The target is an HTH HARE-type domain-containing protein from Mycoplasmatota.

Target sequence: MDTIISVAKEFLSNRSEATFEEIFKQVQIRLMSKWEKELKGKYKNAEQILIYKRGELYKLLTIDGNFIPLGDNVWTLRSDLV

Starting binder sequence: ESPEERERRIRRRVKKMSPEQLFALIFYAFNYYDESSEALEKGEKPEEDDGVSNELIVDFLEIVLEKARLYFPEEAREAQRLIRELRRLLRENA

Predicted complex (target, then binder):
């Protein structure tokens, strides 16, 4: 089961850091067909769905303390080292 | 992390947002209102993402929209009106 957060965490766990655009592209690849089904008939085209979901990703990255902004819209995961 | 520490972190991050990020979140706020109010009209619970409650989303958007007024005053003010209406609806349906 993929969510925006789970895809973003998985992507960043396999990389040291990534730009927002790189993260969103992976999220889009994994979830676009789900979004098209969930939002069927509510948007004129896929571009509007993508604009909405970009905002959602910004919200989730900003709220979740496990995502660390490094500047220039580059993000990493907080280390879970014990 | 305490709720107070989380709010401080969110405010620090929002303070650094660009106009492009703020506009994307205005667009999100309009769509979040439409989806959530539609669900509530049907007697359904608005969908919550990965343990982020609707109450937290509304609180976050209030912080974002205050900063967004500096760049997109008309759009942000309208989104603020809708998000405040949504908070009232959520309380009534809690």

Every structure and outcome here is a computed prediction, and none has been checked by experiment.

## Variant 1: Q21L and D50S

We begin with Q21L in helix 2 and D50S in a loop, and the pair ranks far lower than the start. Leu21 rests against the target's Tyr58, as the glutamine did. Ser50 still touches target Ile5 but loses the aspartate's hydrogen bond to Thr3. The binder's Ala24 and Leu25 also come away from Tyr58, and its Arg9 loses a hydrogen bond to the backbone of target Thr62. We cannot separate the two mutations' effects.

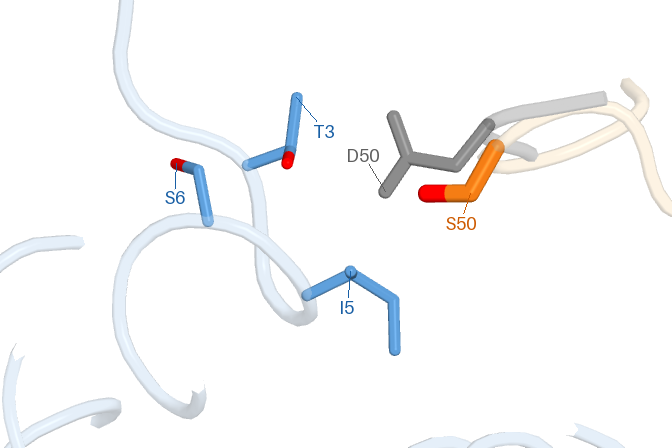
D50S beside target Thr3, Ile5 and Ser6, with the old side chain gray, the new one orange and target residues blue. Each close-up shows one of several predicted models, with close polar atoms joined by dashes; the text goes by what most predictions agree on, which may be fewer bonds.

## Variant 2: M17L and L25Q

The start remains our parent sequence. With M17L in a loop and L25Q in helix 2, it becomes much less likely to bind, by the model. Leu17 only grazes target Thr62, where methionine made steady contact. Leu25 lay across target Gly55, Tyr58 and Lys59, whereas glutamine just hydrogen-bonds to the Gly55 backbone. Both positions give up nonpolar contact, which plausibly explains the drop.

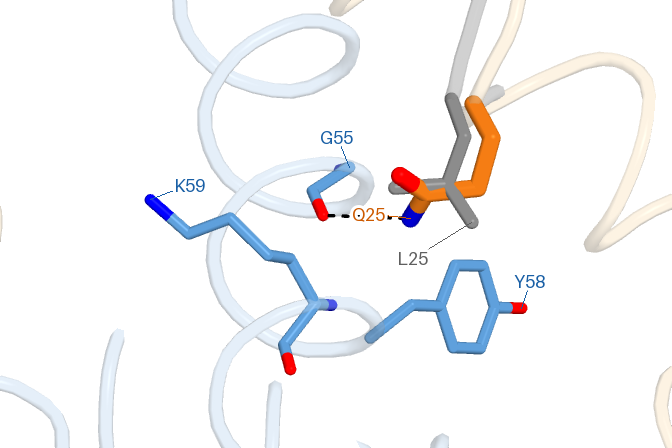
L25Q with target Gly55, Tyr58 and Lys59.

## Variant 3: R9W and Y28V

Next come R9W in helix 1 and Y28V in helix 2, which together rank lower. Trp9 stays against target Gly65 but lacks the arginine's hydrogen bonds to the backbone of Thr62 and Ile63. Val28 still meets target Tyr52, Gly55 and Glu56, but it no longer reaches Lys59, which the tyrosine both touched and hydrogen-bonded. Either loss could be responsible.

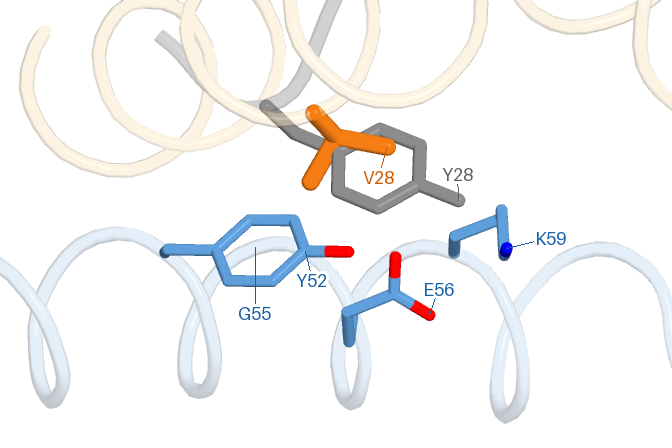
Y28V among target Tyr52, Gly55, Glu56 and Lys59.

## Variant 4: D50M

D50M alone leaves the ranking about where it was. Methionine makes no lasting contact, so the loop lets go of target Thr3 and Ile5 at no apparent cost. Think back to the first variant: losing the Thr3 bond now looks a poor explanation for that fall, and suspicion shifts to Leu21, or to something particular about serine or the combination.

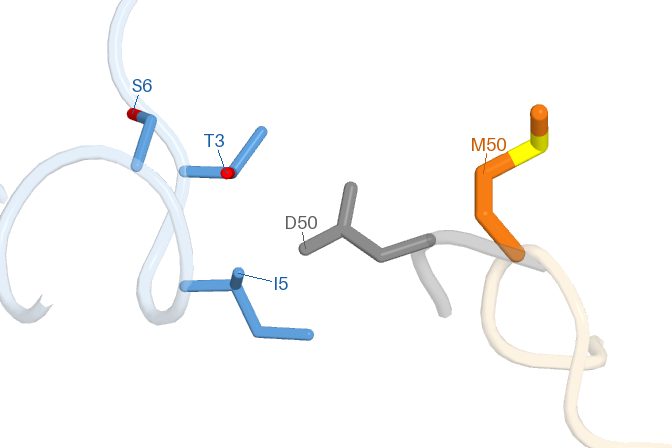
D50M near target Thr3, Ile5 and Ser6.

## Variant 5: I10W

Put I10W into helix 1, and the design ranks lower. Tryptophan keeps the contact with target Ile63 and even adds a hydrogen bond to its backbone. But the binder's Leu56 loses Ile63, and Arg9 loses its bond to target Thr62. The large ring may be crowding its neighbours.

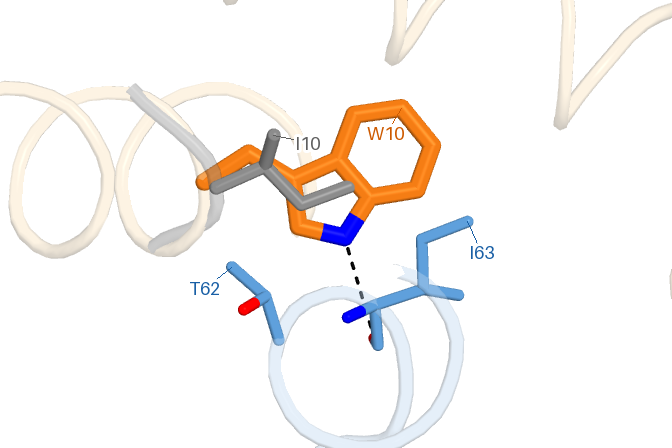
I10W beside target Thr62 and Ile63.

## Variant 6: L56F

L56F, in helix 3, ranks about level with the parent sequence, so we keep leucine. Either side chain sits against target Ile63. The binder's Leu25 loses target Gly55 and its Ile57 loses target Lys59, yet overall this position seems to tolerate a larger hydrophobic group.

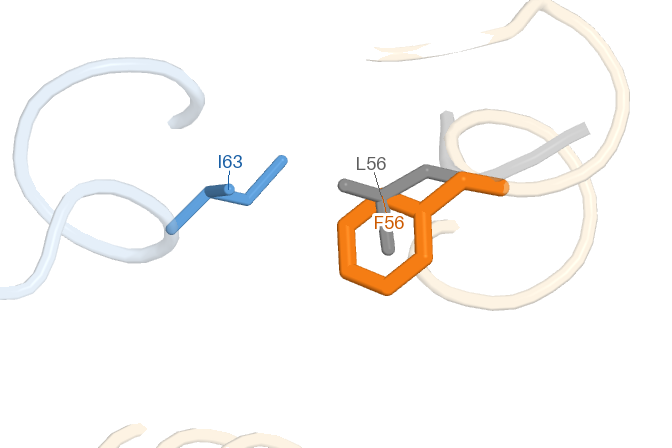
L56F next to target Ile63.

## Variant 7: A24V

Now A24V, in helix 2: this variant ranks higher and becomes the parent sequence. Alanine touched only the target's Tyr58, while valine reaches Arg54 as well. Its extra methyl groups probably fill spare room between the helices. Notice that binder Arg9 again loses its bond to target Thr62, so that loss alone is unlikely to explain the earlier declines.

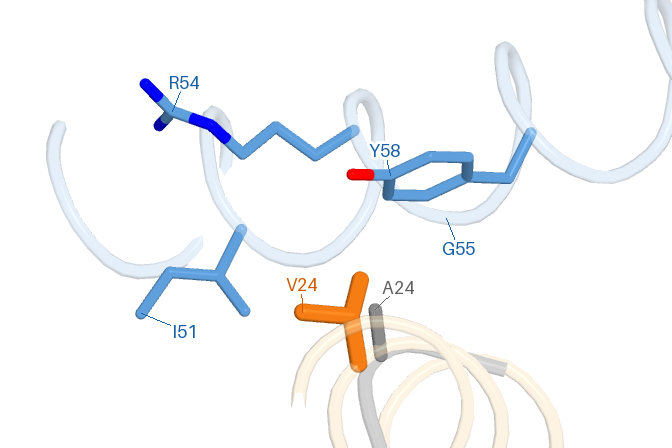
A24V with target Ile51, Arg54, Gly55 and Tyr58.

## Variant 8: N31G

Further along helix 2, N31G makes the design more likely to bind, by the model, and we carry it forward with Val24. Asparagine hydrogen-bonded to target Tyr43 and leaned on both Tyr43 and Tyr52. Glycine hardly meets either. However, the binder's Phe27 now reaches Tyr43, and Arg9 regains its bond to target Thr62. One reading is that removing a polar side chain lets the aromatic rings settle together.

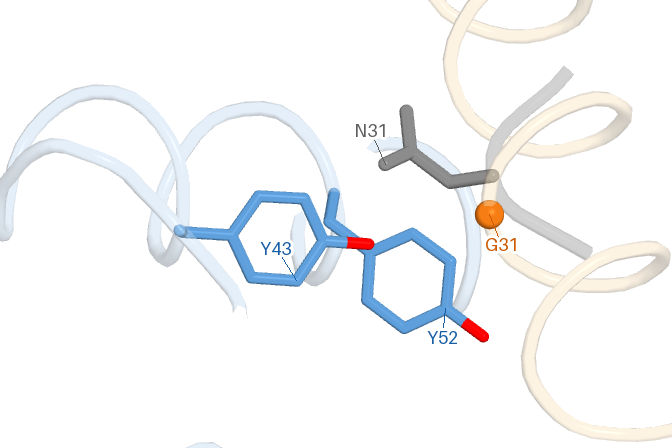
N31G beside target Tyr43 and Tyr52.

## Variant 9: Q21E and F60L

Combining Q21E with F60L, in helix 3, gives a lower rank. In this parent sequence, Gln21 hydrogen-bonds to target Asn73; glutamate bonds to Tyr58 instead, while still lying against it. Leu60 holds on to target Lys59 and Ile63 but misses Thr62, which phenylalanine covered. The cost could come from the new charge, the smaller side chain or both.

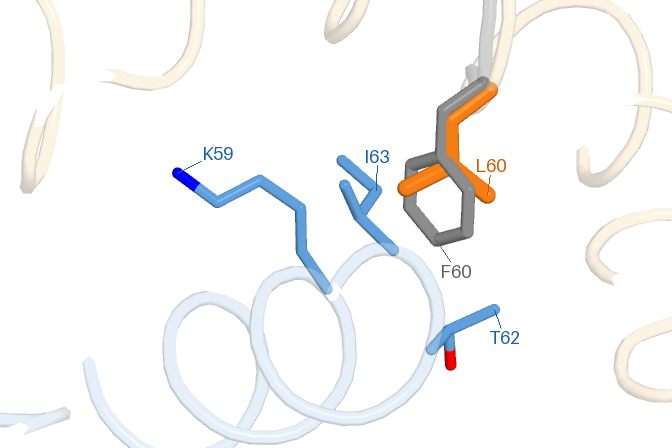
F60L with target Lys59, Thr62 and Ile63.

## Variant 10: Y28A

With Y28A, the design ranks far lower. Tyrosine spanned the target's Tyr52, Gly55, Glu56 and Lys59 and hydrogen-bonded to that lysine. Alanine keeps only Gly55, and binder Val24 slips off target Arg54 too. A glycine leaves a hollow on a helix surface, and the tyrosine ring presumably covers this one in a way that a methyl group cannot.

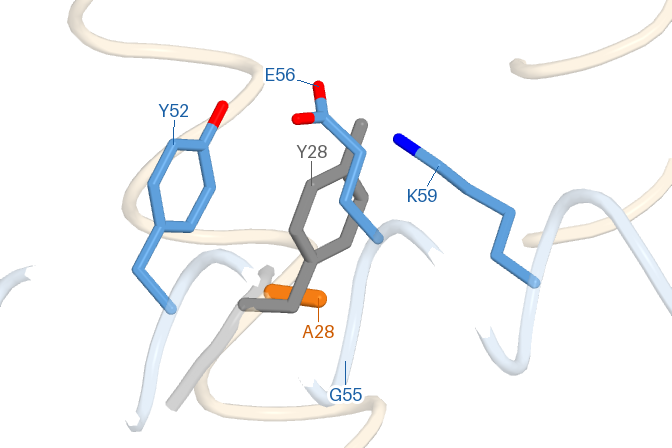
Y28A among target Tyr52, Gly55, Glu56 and Lys59.

## Variant 11: Y32S and I57T

Y32S in helix 2 and I57T in helix 3 together rank higher, and both join the parent sequence. Position 32 only brushes target Tyr52, before and after. Thr57 keeps isoleucine's contact with target Lys59 and adds a hydrogen bond, while binder Val52 gains contact with target Leu60. Threonine suits a lysine, offering a methyl for its chain and a hydroxyl for its charged tip, but this pair alone cannot assign the credit.

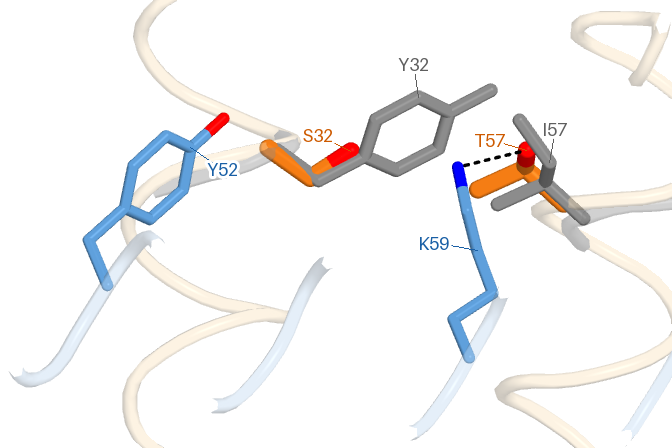
I57T and Y32S with target Tyr52 and Lys59.

## Variant 12: R12E and D50E

R12E with D50E makes no real difference to the rank. Position 12, in helix 1, has no stable contact with either charge. By now Asp50 hydrogen-bonds to target Thr3 and the Ile5 backbone, and touches Leu60. The longer glutamate extends this to Ile4, but binder Val52 loses Leu60. The added contacts bring no net gain, and the parent sequence stands.

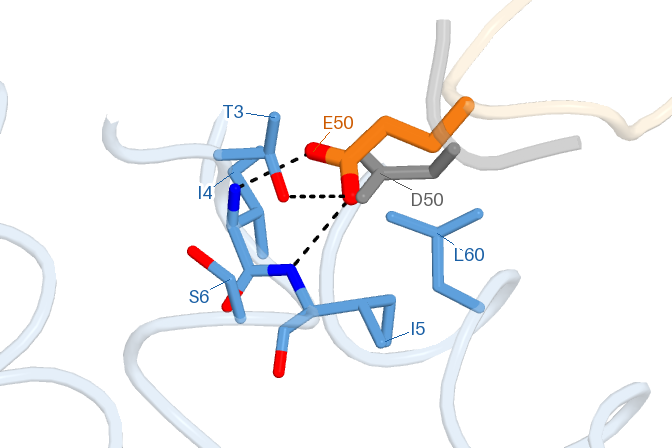
D50E near target Thr3, Ile4, Ile5 and Leu60.

## Variant 13: E38Q

After E38Q, in helix 2, the binder is about as likely to bind as before, by the model. A salt bridge to target Lys42 becomes a neutral hydrogen bond. The charge seems dispensable, perhaps because the binder's Glu35 also pairs with that lysine.

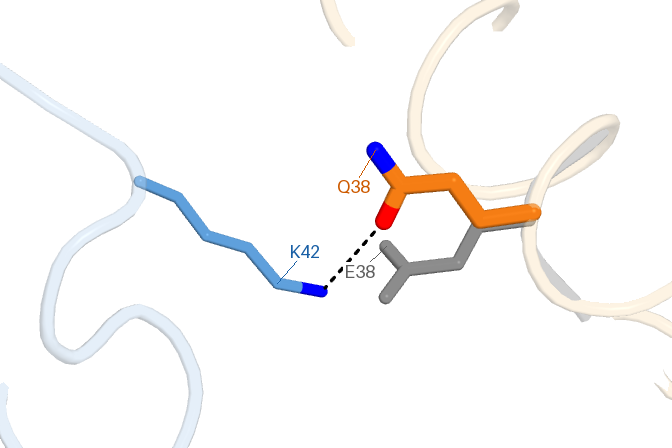
E38Q beside target Lys42.

## Variant 14: D49S and D50E

Back in the loop, D49S and D50E rank on a par with the parent sequence. Asp49 has no settled partner, whereas serine hydrogen-bonds to target Glu56 and Lys59. Glu50 again reaches target Ile4, and binder Val52 again leaves target Leu60. These new polar bonds may do little more than replace bonds to water.

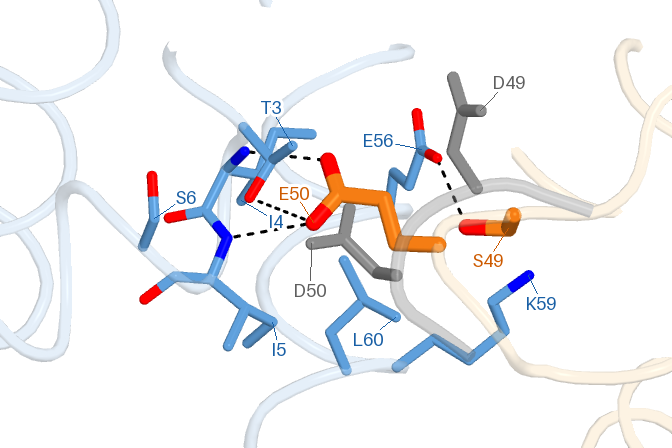
D49S and D50E with target Thr3, Ile4, Ile5, Glu56, Lys59 and Leu60.

## Variant 15: S32Y and D50E

Here S32Y accompanies D50E, and the ranking holds steady. The restored tyrosine only skims target Tyr52 and Lys59. Glu50 picks up target Ile4, while binder Val52 loses target Leu60 and Ile63. Since tyrosine returns without evident cost, Thr57 is the likelier source of the gain in variant 11, although Glu50 keeps this from being a clean comparison.

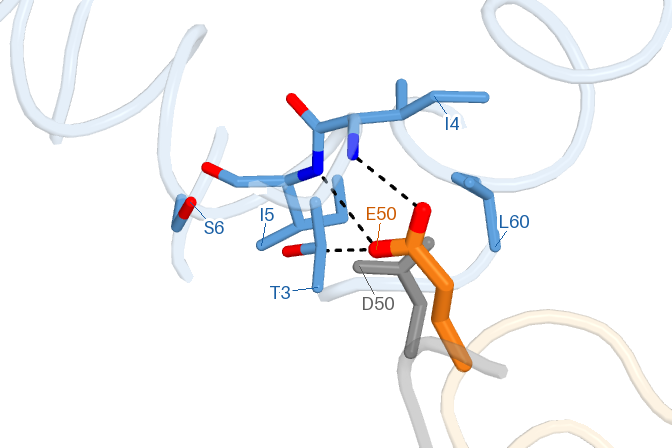
D50E alongside target Thr3, Ile4, Ile5 and Leu60.

## Variant 16: E38V

E38V ranks about the same as the parent sequence. Valine gives up the salt bridge to target Lys42 and finds nothing to replace it. Glutamine suggested that the charge is optional here, and valine suggests that the whole contact is.

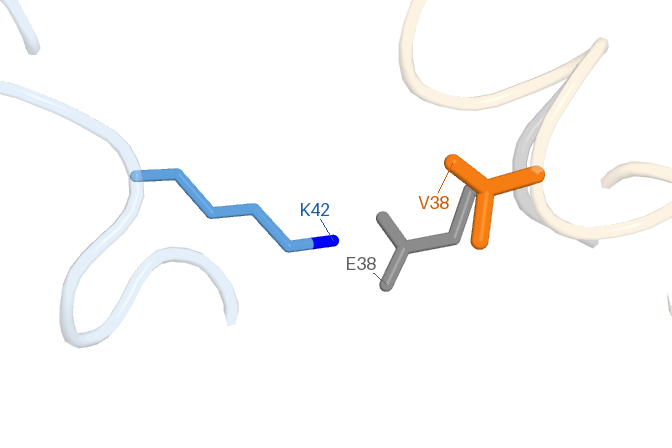
E38V near target Lys42.

## Variant 17: S32T and E35R

Two helix 2 mutations, S32T and E35R, leave the rank essentially unchanged. Thr32, like serine, scarcely reaches target Tyr52. Position 35 switches partners: glutamate paired with target Lys42, while arginine pairs with the target's own Glu38, touches Leu39 and hydrogen-bonds to Tyr52. It also comes close to the positive charge of target Lys53, so gains and losses may cancel.

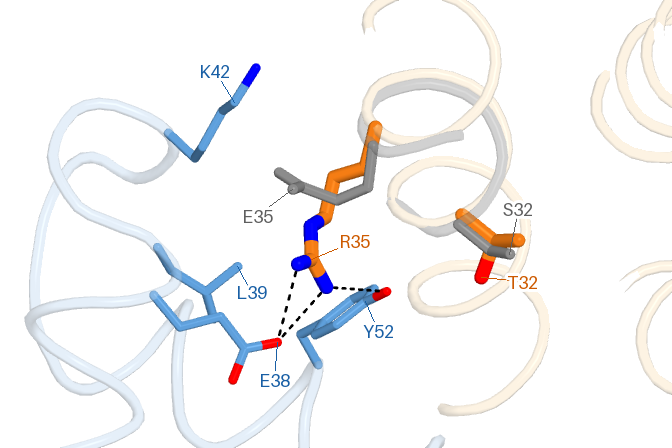
E35R and S32T with target Glu38, Leu39, Lys42 and Tyr52.

## Variant 18: F60D

F60D makes the design far less likely to bind, by the model. Phenylalanine lay across target Lys59, Thr62 and Ile63. With aspartate, the binder cannot be placed reliably, so we have no new contacts to read. A short, charged side chain is probably a poor substitute on the nonpolar parts of those residues.

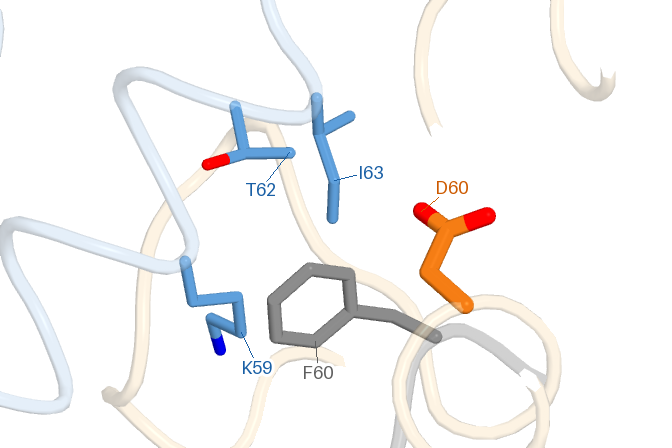
F60D, overlaid on the parent sequence's pose, with target Lys59, Thr62 and Ile63.

## Variant 19: T57E

With T57E, we get a roughly equal rank, and threonine stays. Glutamate forms a salt bridge with target Lys59 in place of threonine's hydrogen bond and close fit, and binder Val52 loses target Leu60. Either kind of polar partner appears to serve this lysine.

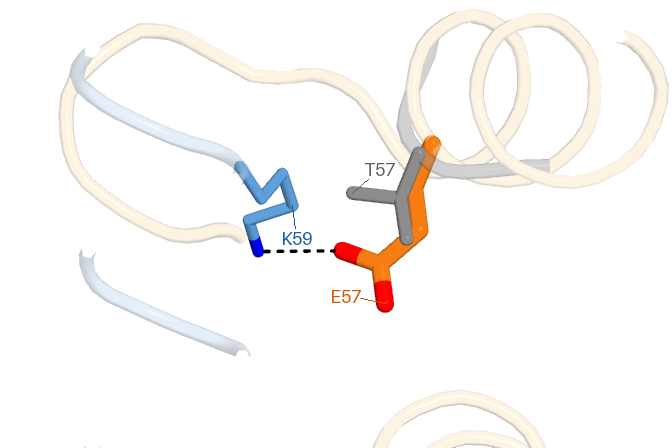
T57E beside target Lys59.

## What this target wants

The best design overall is variant 11, carrying A24V, N31G, Y32S and I57T. It ranks far higher than the start, and its interface is predicted with confidence.

Final binder sequence: ESPEERERRIRRRVKKMSPEQLFVLIFYAFGSYDESSEALEKGEKPEEDDGVSNELTVDFLEIVLEKARLYFPEEAREAQRLIRELRRLLRENA

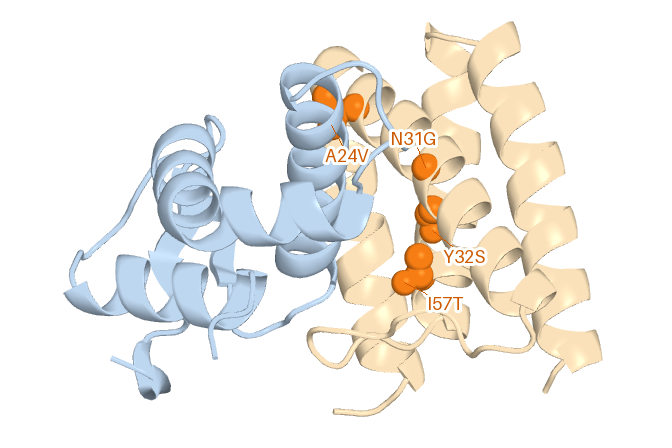
The final complex, with the target pale blue, the binder pale orange and the side chains that differ from the start as orange spheres.

So what should we take away? The predictions favor a binder that covers the target helix from Tyr52 to Ile63 with well-fitted, largely nonpolar side chains. The clearest evidence is for the binder's aromatic residues: Tyr28 over target Gly55 and its neighbours, and Phe60 over target Lys59, Thr62 and Ile63. Around them, the predictions favor valine over alanine at binder position 24, glycine over asparagine at 31, and probably a polar partner for target Lys59 at 57.

The binder's Arg9, Met17, Gln21 and Leu25 look worth keeping, though each was changed only as part of a pair. Its Arg13 hydrogen-bonds to the target backbone where that helix ends, but no variant tests it.

The predictions go against alanine at binder position 28, aspartate at 60 and a bulky tryptophan at 10. They are largely indifferent to the mutations at 35, 38 and 49, and to methionine or glutamate at 50. In these models, a close fit along the target helix counts for more than extra polar contacts at the edges.